Researcher: The target is a YokE-like PH domain-containing protein from Spirochaetota, and the binder is a minibinder of 63 residues. These are the two starting sequences.
Target: MMVGIARGDKVAESRQGVREIKQRMQELYVYDLYGFRTETKALASVLYPYETINCFATGIHKGKRRMLVVTYYRIIIISTAFGSPADIVSINREKIQNPTYTKRFFTSSISFEADGTKYEFAMVSRRVLEMFIWALEQTLPIRN
Starting design: MTIEEAFENFKKKAKNASEEELVKAYAEFFKAANKLEGKVTLEKFDKYADLVDEVFDEVKYGR

Predicted starting complex, target first:
């Protein structure tokens, strides 16, 4: 059993997210992320009950394999180190600037800026890139 | 090099790997796969990408 089953009242309330997150992955045709079990548990701990996920992606950022999650309100970047607590970064979508995308035959890269920080993700699945762009465009469009 | 050979190379490097070594091997797999343009379908690539993720998780959780 994973330690992530530590079930206080807080975990139980956010935990509706683990099963629902897996279901959401299937609804979004995301089949290659099931190996991100600890990242998925970490995601469940920070999602709000009403927070709709529009995209899942993975990529390499600063030497770690990370999961990217686009919701209606934010981008969540998650990695779990071997034997370490989850590293979770939450970026309000309104703060995202200058997104850039590149494609290789099977993979892609994604970069953007937020609050003076540059985020670069390599080796993102090319299939996921179109979904990521769509999800980013579907959220509160404060673009003008 | 075939996608199968690239996967076997990843598995060898992933065995007993540190996190840094594992992520490096992971990136090397995808770089090799990208060079197989026109030789491997997206469907077959996706299958091996999933297998790579499974191995990554086994190394990560098996510690």
């Amino acid at each position: 059993m994973m330690v992530g089953i530590a079930r206080g009242d807080k975990v139980a309330e956010s935990r509706q997210g683990v099963r629902e997150i897996k279901q959401r992955m299937q609804e979004l045709y995301v089949y290659d992320l099931y190996g991100f079990r600890t990242e998925t548990k970490a995601l469940a701990s920070v999602l709000y009950p009403y927070e709709t996920i529009n995209c899942f992606a993975t990529g390499i950022h600063k030497g770690k394999r990370r999961m990217l999650v686009v919701t209606y309100y934010r981008i969540i970047i998650i990695s779990t180190a071997f034997g370490s607590p989850a590293d979770i970064v939450s970026i309000n979508r309104e703060k995202i600037q200058n997104p850039t995308y590149t494609k290789r035959f099977f993979t892609s890269s994604i970069s953007f800026e937020a609050d003076g920080t540059k985020y670069e993700f390599a080796m993102v699945s090319r299939r996921v890139l179109e979904m990521f762009i769509w999800a980013l465009e579907q959220t509160l469009p404060i673009r003008n | 090099m075939t996608i199968e050979e690239a996967f076997e190379n990843f598995k060898k490097k992933a065995k007993n790997a540190s996190e840094e070594e594992l992520v490096k091997a992971y990136a090397e797999f995808f770089k090799a796969a990208n060079k197989l343009e026109g030789k491997v379908t997206l469907e077959k690539f996706d299958k091996y990408a999933d297998l790579v993720d499974e191995v990554f998780d086994e190394v990560k959780y098996g510690r």
How does the starting design sit on the target?

Modeller: It uses its second and third helices and the loop between them. On helix 2, the binder's Leu22 packs on the target's Phe82, Tyr26 on Ile60 and Arg65, and Phe30 on Thr107 and Met123. Asn34, near the end of that helix, hydrogen-bonds to Thr107 and to the backbone of Phe106 and Thr107. In the loop, Glu37 packs on the target's Phe105 and Val40 on Phe106, which also receives Leu42 and Phe45 from helix 3. Further along helix 3, Asp53 and Asp57 form salt bridges with the target's Arg65, Lys60 forms one with Glu39, and Tyr61 contacts Arg37 and Thr38. These contacts, and every outcome we discuss, are a structure prediction model's opinion of the interface; nothing here has been measured in a lab.

Researcher: The first step is F56K, on helix 3. What happens when that aromatic ring becomes a charged chain?

Modeller: F56K is computed to be strongly unfavorable, so the starting design remains the best design so far. Phe56 packs on the target's Arg65. With Lys56 the model no longer settles on a reliable placement, so there are no new contacts to read. A likely reason is charge: Lys brings a second positive group towards Arg65, where Phe offers a neutral ring.

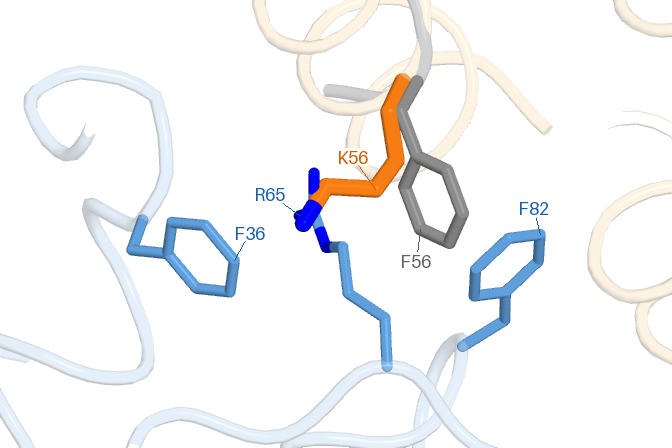
F56K, with the old side chain in gray, the new one in orange and the target's Phe36, Arg65 and Phe82 in blue. These views use one predicted model apiece and draw its polar contacts as dashes; only those that persist from model to model count as bonds in the text.

Researcher: Next is E37V, in the loop, made from the starting design. Does a small greasy side chain suit the spot beside Phe105?

Modeller: Predicted affinity falls sharply, and E37V is not kept. Glu37 packs on the target's Phe105, but the placement of the Val37 variant is too uncertain to interpret. The old contact doesn't explain the loss, since a nonpolar Val might be expected to tolerate a Phe neighbor.

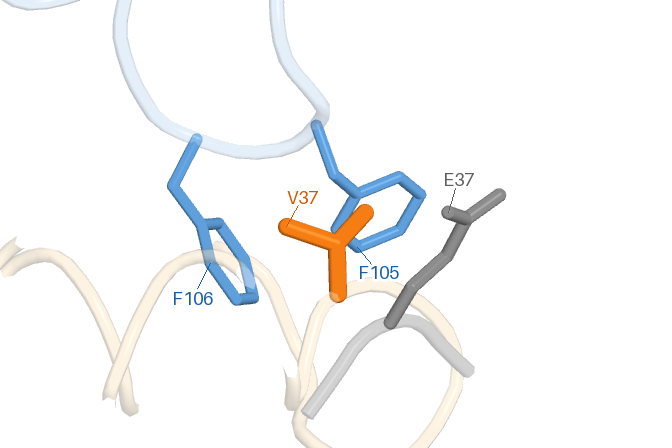
E37V beside the target's Phe105 and Phe106.

Researcher: Then N34I, also from the starting design. Asn34 has several hydrogen bonds. What does a purely greasy residue do there?

Modeller: This is a predicted loss, a plain one, and Asn34 stays. Asn34 packs on the target's Arg104 and hydrogen-bonds to Thr107 and to the backbone of Phe106 and Thr107. Ile34 only grazes Phe106 and Thr107. Nearby, the binder's Val40 loses its packing on Phe106, while Leu42 and Asp46 pick up contacts with Arg126. The probable cause is polarity: Ile's side chain cannot hydrogen-bond.

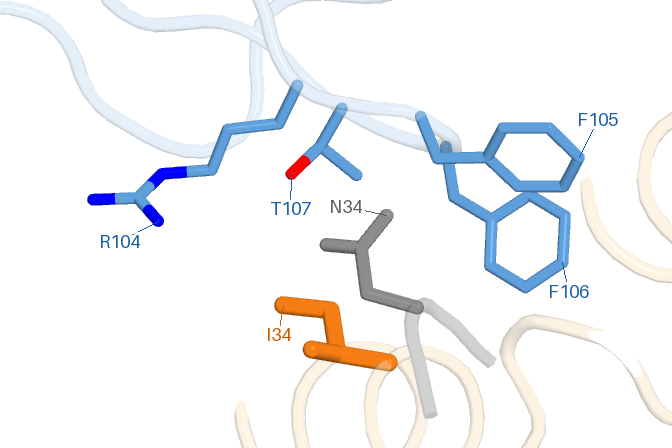
N34I, with the target's Arg104, Phe105, Phe106 and Thr107.

Researcher: Back to the loop with E37R, which reverses the charge. How does it fare on the starting design?

Modeller: E37R is computed to be very unfavorable, and the best design so far is unchanged. Glu37's packing on Phe105 has no readable replacement, because the model finds no dependable placement for the Arg37 variant. Val and Arg differ greatly but both lack Glu's negative charge, so that charge may matter here, although no listed contact uses it.

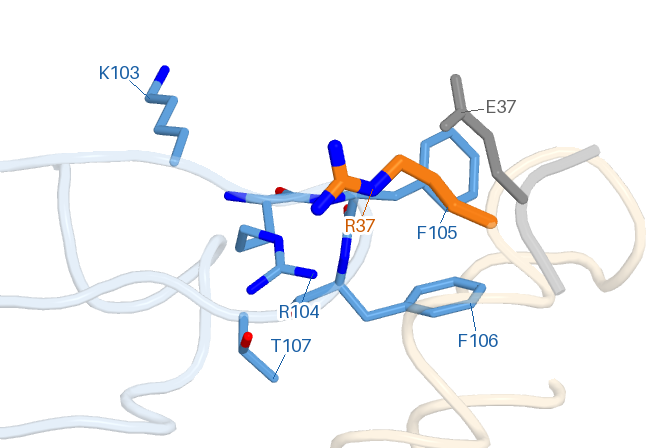
E37R in the loop, near the target's Lys103, Arg104, Phe105, Phe106 and Thr107.

Researcher: The next step joins four mutations: E19W + Y26D + N34D + D50K. What do they do together?

Modeller: Together they give a large predicted loss, and none is carried forward. Before the change, Glu19 pairs with the target's Lys64 and packs on Ala81 and Phe82, Tyr26 packs on Ile60 and Arg65, Asn34 holds its hydrogen bonds, and Asp50 sits near Asp32, a like charge. Afterwards the pose is unreliable at all four positions. The step cannot say which mutation does the harm, so it is no verdict on N34D by itself.

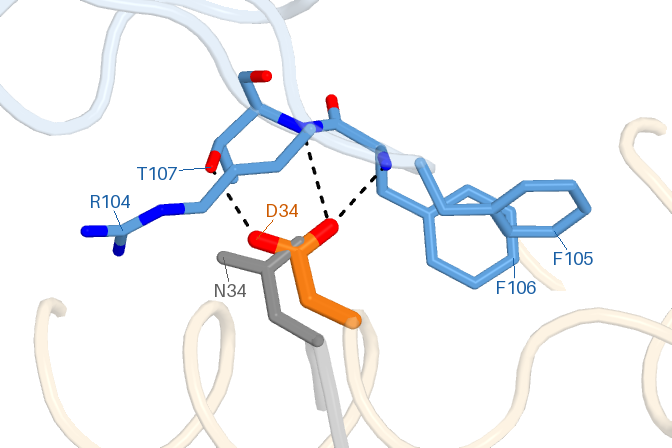
N34D, one of the four mutations, with the target's Arg104, Phe105, Phe106 and Thr107.

Researcher: K31S comes next, on helix 2 of the starting design. Lys31 lies against Met123. What does shortening it do?

Modeller: Predicted affinity rises, and the design with K31S becomes the best design so far. Lys31 packs on the target's Met123, whereas Ser31 makes only slight contact with it. Contacts alone don't explain a gain that comes with less packing. One possibility is that a charged chain gains little beside a nonpolar Met.

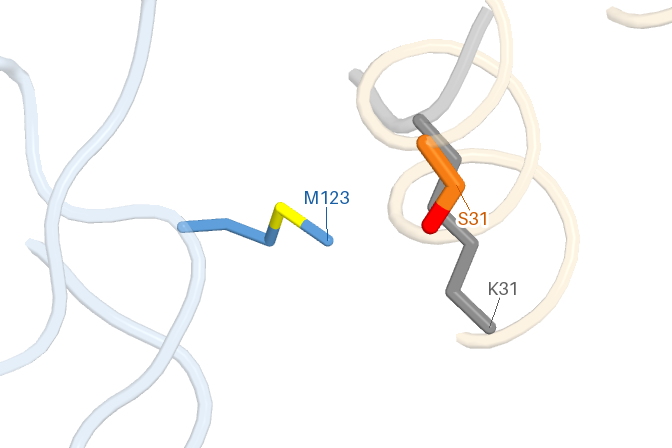
K31S, with the target's Met123.

Researcher: With Ser31 in place, four mutations are made at once: V23T + N34P + E54P + K60H. What is the result?

Modeller: The combination is computed to be highly unfavorable, so the K31S design stands. Val23 packs on the target's Ile60, Gly63 and Lys64, Asn34 has its hydrogen bonds, and Glu54 packs on Tyr34. Lys60 forms a salt bridge with Glu39 and hydrogen-bonds to Thr80 and the backbone of Gly35. None of this can be traced in the variant, whose pose is not trustworthy. Two prolines within helices are a plausible cause, as proline tends to disrupt them, but the step doesn't separate the four.

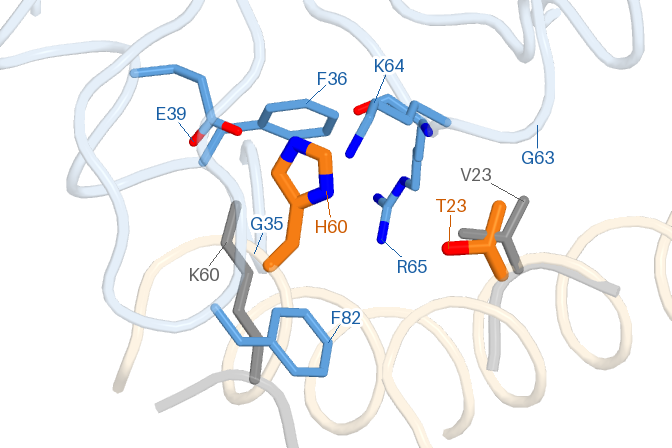
K60H and V23T, with the target's Gly35, Phe36, Glu39, Gly63, Lys64, Arg65 and Phe82.

Researcher: E37R is tried once more, now on the K31S design. Does the new background alter the answer?

Modeller: No, the predicted loss is large here too, and Glu37 is retained. Its packing on the target's Phe105 again gives way to a placement the model cannot pin down. Changing Lys31 to Ser therefore doesn't make Arg acceptable at position 37, which fits the idea that the negative charge is useful.

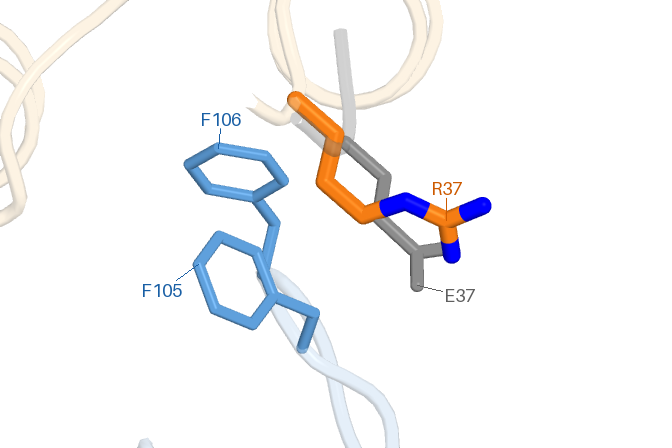
E37R on the K31S design, with the target's Phe105 and Phe106.

Researcher: Now E54M, on helix 3, facing Tyr34. What does swapping a charged side chain for a greasy one do?

Modeller: E54M is computed to be favorable, and it joins K31S in the best design so far. Glu54 and Met54 both pack on the target's Tyr34, so the contact persists while its chemistry changes. Met is uncharged and nonpolar, which probably suits an aromatic neighbor better. The binder's Tyr26 also gains a hydrogen bond to Arg65.

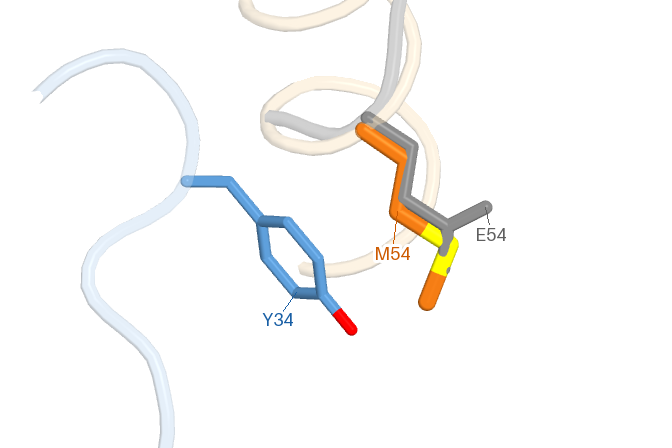
E54M, with the target's Tyr34.

Researcher: From that design, the next step is A27N + A33M + T41M + F56Q. How do these four do?

Modeller: Predicted affinity drops steeply, and all four are set aside. Ala27, Ala33 and Thr41 have only light contacts, the first with the target's Ile60 and Met123, the other two with Phe106. Phe56 packs on Arg65. The variant has no placement firm enough to compare. Larger side chains at the two alanines may crowd the interface, but the step cannot single out a culprit.

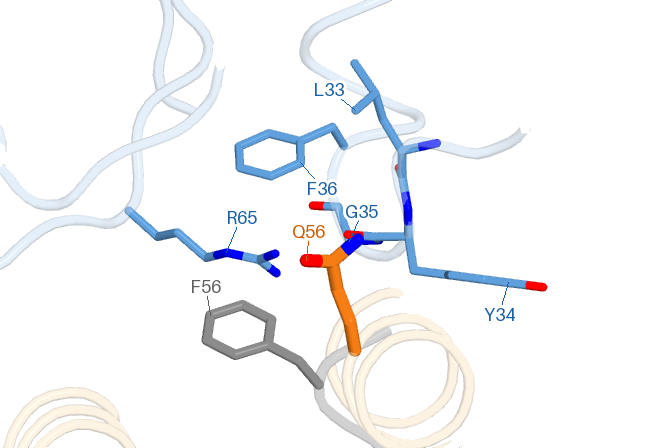
F56Q, one of the four mutations, near the target's Leu33, Tyr34, Gly35, Phe36 and Arg65.

Researcher: K60E is next, alone. Lys60 pairs with the target's Glu39, so what does the opposite charge do?

Modeller: It brings a plain predicted loss, and Lys60 remains. Glu60 still packs on the target's Phe82 and hydrogen-bonds to Thr80, and it gains a salt bridge with Arg65. But it loses the hydrogen bond to the backbone of Gly35, and the salt bridge with Glu39 becomes a meeting of like charges. That repulsion is the likeliest reason, and the new pairing with Arg65 doesn't seem to make up for it.

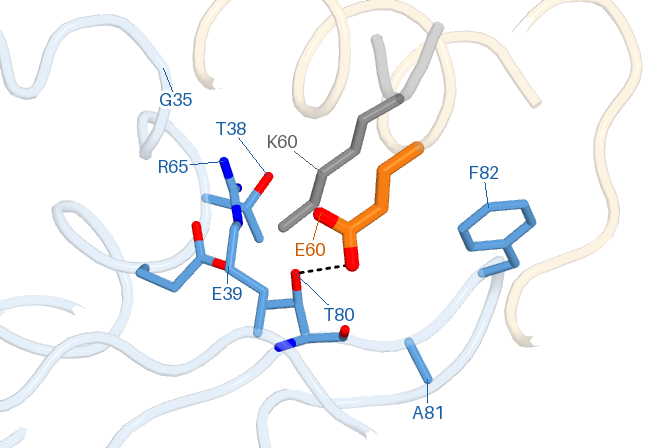
K60E, with the target's Gly35, Thr38, Glu39, Arg65, Thr80, Ala81 and Phe82.

Researcher: Then F56Y, also alone. What does adding a hydroxyl to the ring do?

Modeller: Predicted affinity is essentially unchanged, so Phe56 stays for now. Phe56 and Tyr56 both pack on the target's Arg65. The aromatic ring is probably what counts, with the hydroxyl adding little.

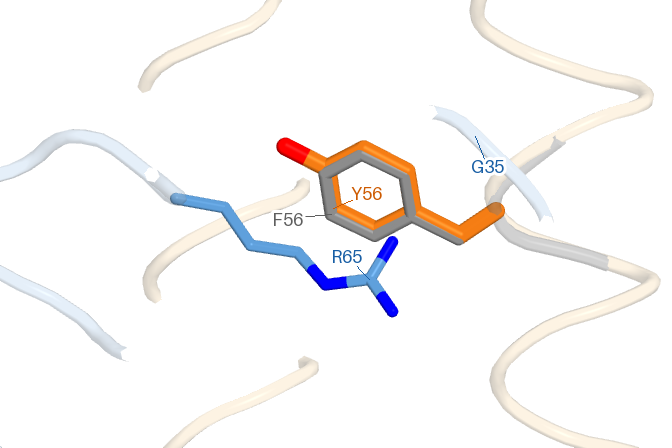
F56Y, with the target's Gly35 and Arg65.

Researcher: The next four come together: E19Q + A27S + D53Y + F56K. What do they give?

Modeller: The set is a severe predicted loss, and the best design so far keeps K31S and E54M only. Glu19 loses its salt bridge with the target's Lys64, and Asp53 its salt bridge with Arg65, in a variant whose pose is too doubtful to show what replaces them. F56K is also strongly unfavorable alone on the starting design, so it may contribute, but this step doesn't isolate it.

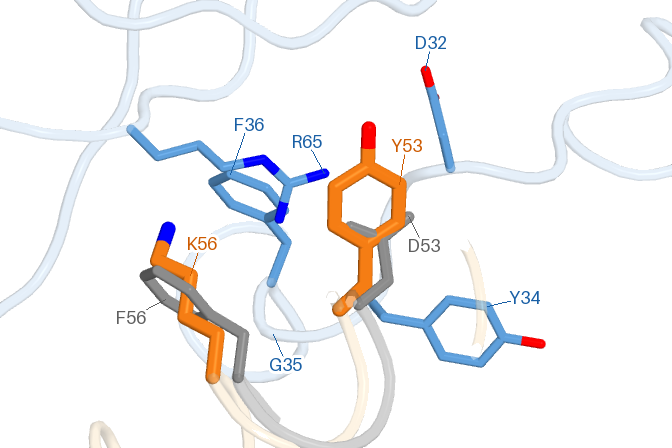
D53Y and F56K, with the target's Asp32, Tyr34, Gly35, Phe36 and Arg65.

Researcher: Another group of four follows: N34D + V40I + D53N + F56Y. How does it compare?

Modeller: Here there is a predicted gain, and all four mutations are carried forward. Asp34 keeps the hydrogen bonds to Thr107 and to the backbone of Phe106 and Thr107, and packs on Arg104 and Thr107. Ile40 still packs on Phe106, and Tyr56 on Arg65. Asn53 trades a salt bridge with Arg65 for a hydrogen bond. Asp34's negative charge near Arg104 may help, but credit can't be assigned within the group; F56Y alone makes no difference in the previous background.

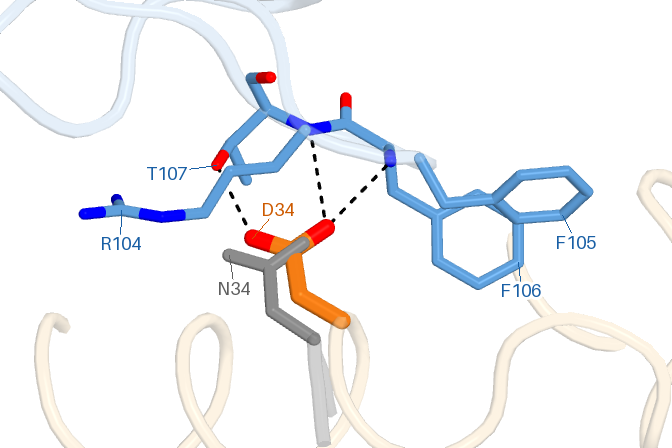
N34D, one of the four mutations, with the target's Arg104, Phe105, Phe106 and Thr107.

Researcher: On this new design, L22Y replaces a greasy side chain on helix 2. What changes?

Modeller: The prediction barely moves, and Leu22 is kept. Leu22 packs on the target's Phe82, while Tyr22 instead hydrogen-bonds to Arg65. Around it, Glu19 regains its salt bridge with Lys64 but leaves Phe82, and Val23 loses its packing on Lys64 and Arg65. The gains and losses appear to cancel.

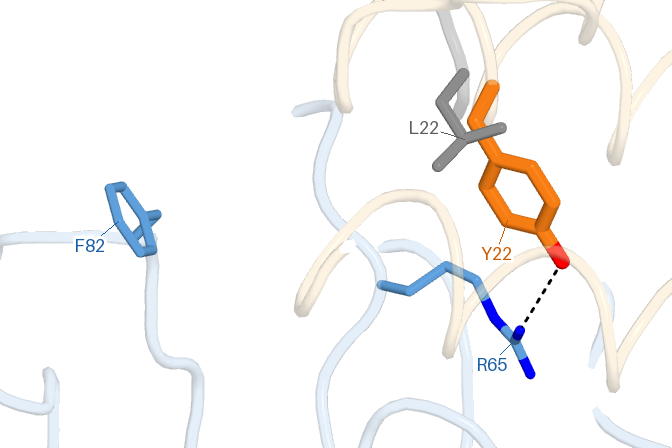
L22Y, with the target's Arg65 and Phe82.

Researcher: And E19Q by itself, which removes a charge at the same end of helix 2?

Modeller: It is computed to be neutral, so Glu19 stays. In this design Glu19 only packs on the target's Phe82, and Gln19 has no lasting contact at all. Lys60 loses its packing on Phe82 too, while Tyr56 gains some on Gly35. Position 19 probably contributes little here.

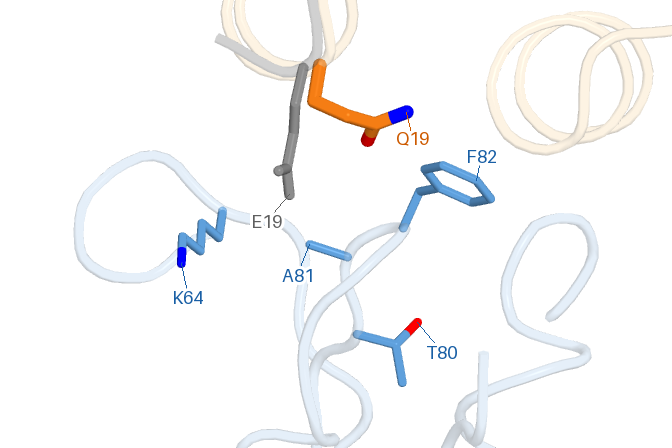
E19Q, with the target's Lys64, Thr80, Ala81 and Phe82.

Researcher: The next step is A27S + D50N + V59I + K60H. What does this set do?

Modeller: It is computed to be far less favorable, and the best design so far is unchanged. This time the contacts can be compared. Lys60's salt bridge with the target's Glu39, its hydrogen bonds to Thr80 and the backbone of Gly35, and its packing on Gly35 and Phe82 shrink to a faint touch on Thr80 from His60. Ser27 touches what Ala27 did, Asn50 gains packing on Asp32, and Ile59 loses a light contact with Phe82. His is shorter than Lys and often uncharged, a plausible reason, though the four remain unseparated.

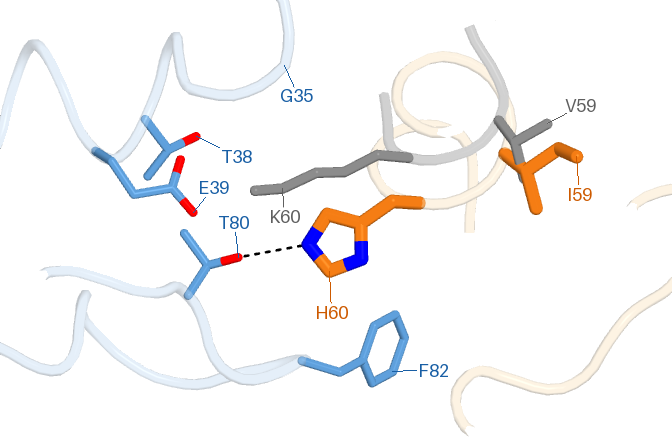
K60H and V59I, with the target's Gly35, Thr38, Glu39, Thr80 and Phe82.

Researcher: Which design ends up as the best overall?

Modeller: It is the one carrying K31S + E54M + N34D + V40I + D53N + F56Y, with a large predicted gain over the starting design.
Final design: MTIEEAFENFKKKAKNASEEELVKAYAEFFSAADKLEGKITLEKFDKYADLVNMVYDEVKYGR

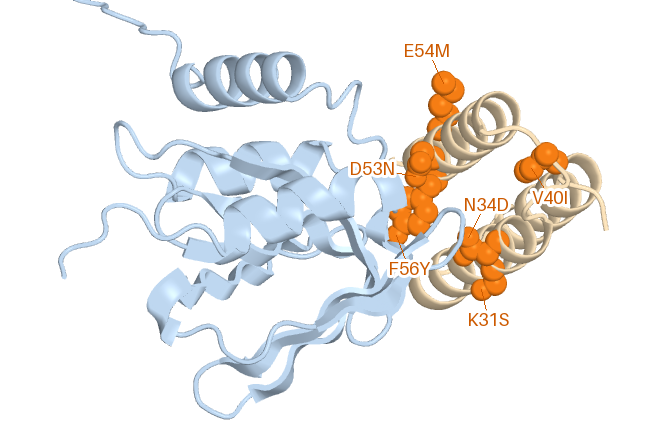
The whole final complex, with the target in pale blue, the binder in pale orange and the side chains that differ from the start as orange spheres.

Researcher: So what does this target want from a binder?

Modeller: The predictions favor a polar side chain at position 34, where the target offers Thr107 and the backbone of Phe106 and Thr107. Asn and Asp both make those hydrogen bonds, and Ile alone is unfavorable. Asp's advantage is unproven, since it appears in one losing group and one winning group.

At 37, they favor keeping Glu: Val and Arg are both strongly unfavorable. Around the target's Phe106, nonpolar side chains at 40, 42 and 45 carry the contact, though only 40 is varied, and only within a group.

Position 56 calls for an aromatic ring against Arg65. Phe and Tyr are equivalent when compared directly, while Lys is to be avoided. At 54, nonpolar Met is preferred to Glu beside Tyr34. At 60, Lys suits Glu39, Thr80 and Gly35; Glu is unfavorable, and His appears only in losing groups.

Position 31 does better with small Ser than with Lys, for reasons the contacts leave open. Positions 19 and 22 tolerate Gln and Tyr respectively, so they look like poor places to seek large gains. Tyr61, which contacts Gly35, Arg37 and Thr38, and Asp46, paired with Arg127, are never varied; their importance is inferred from contacts alone.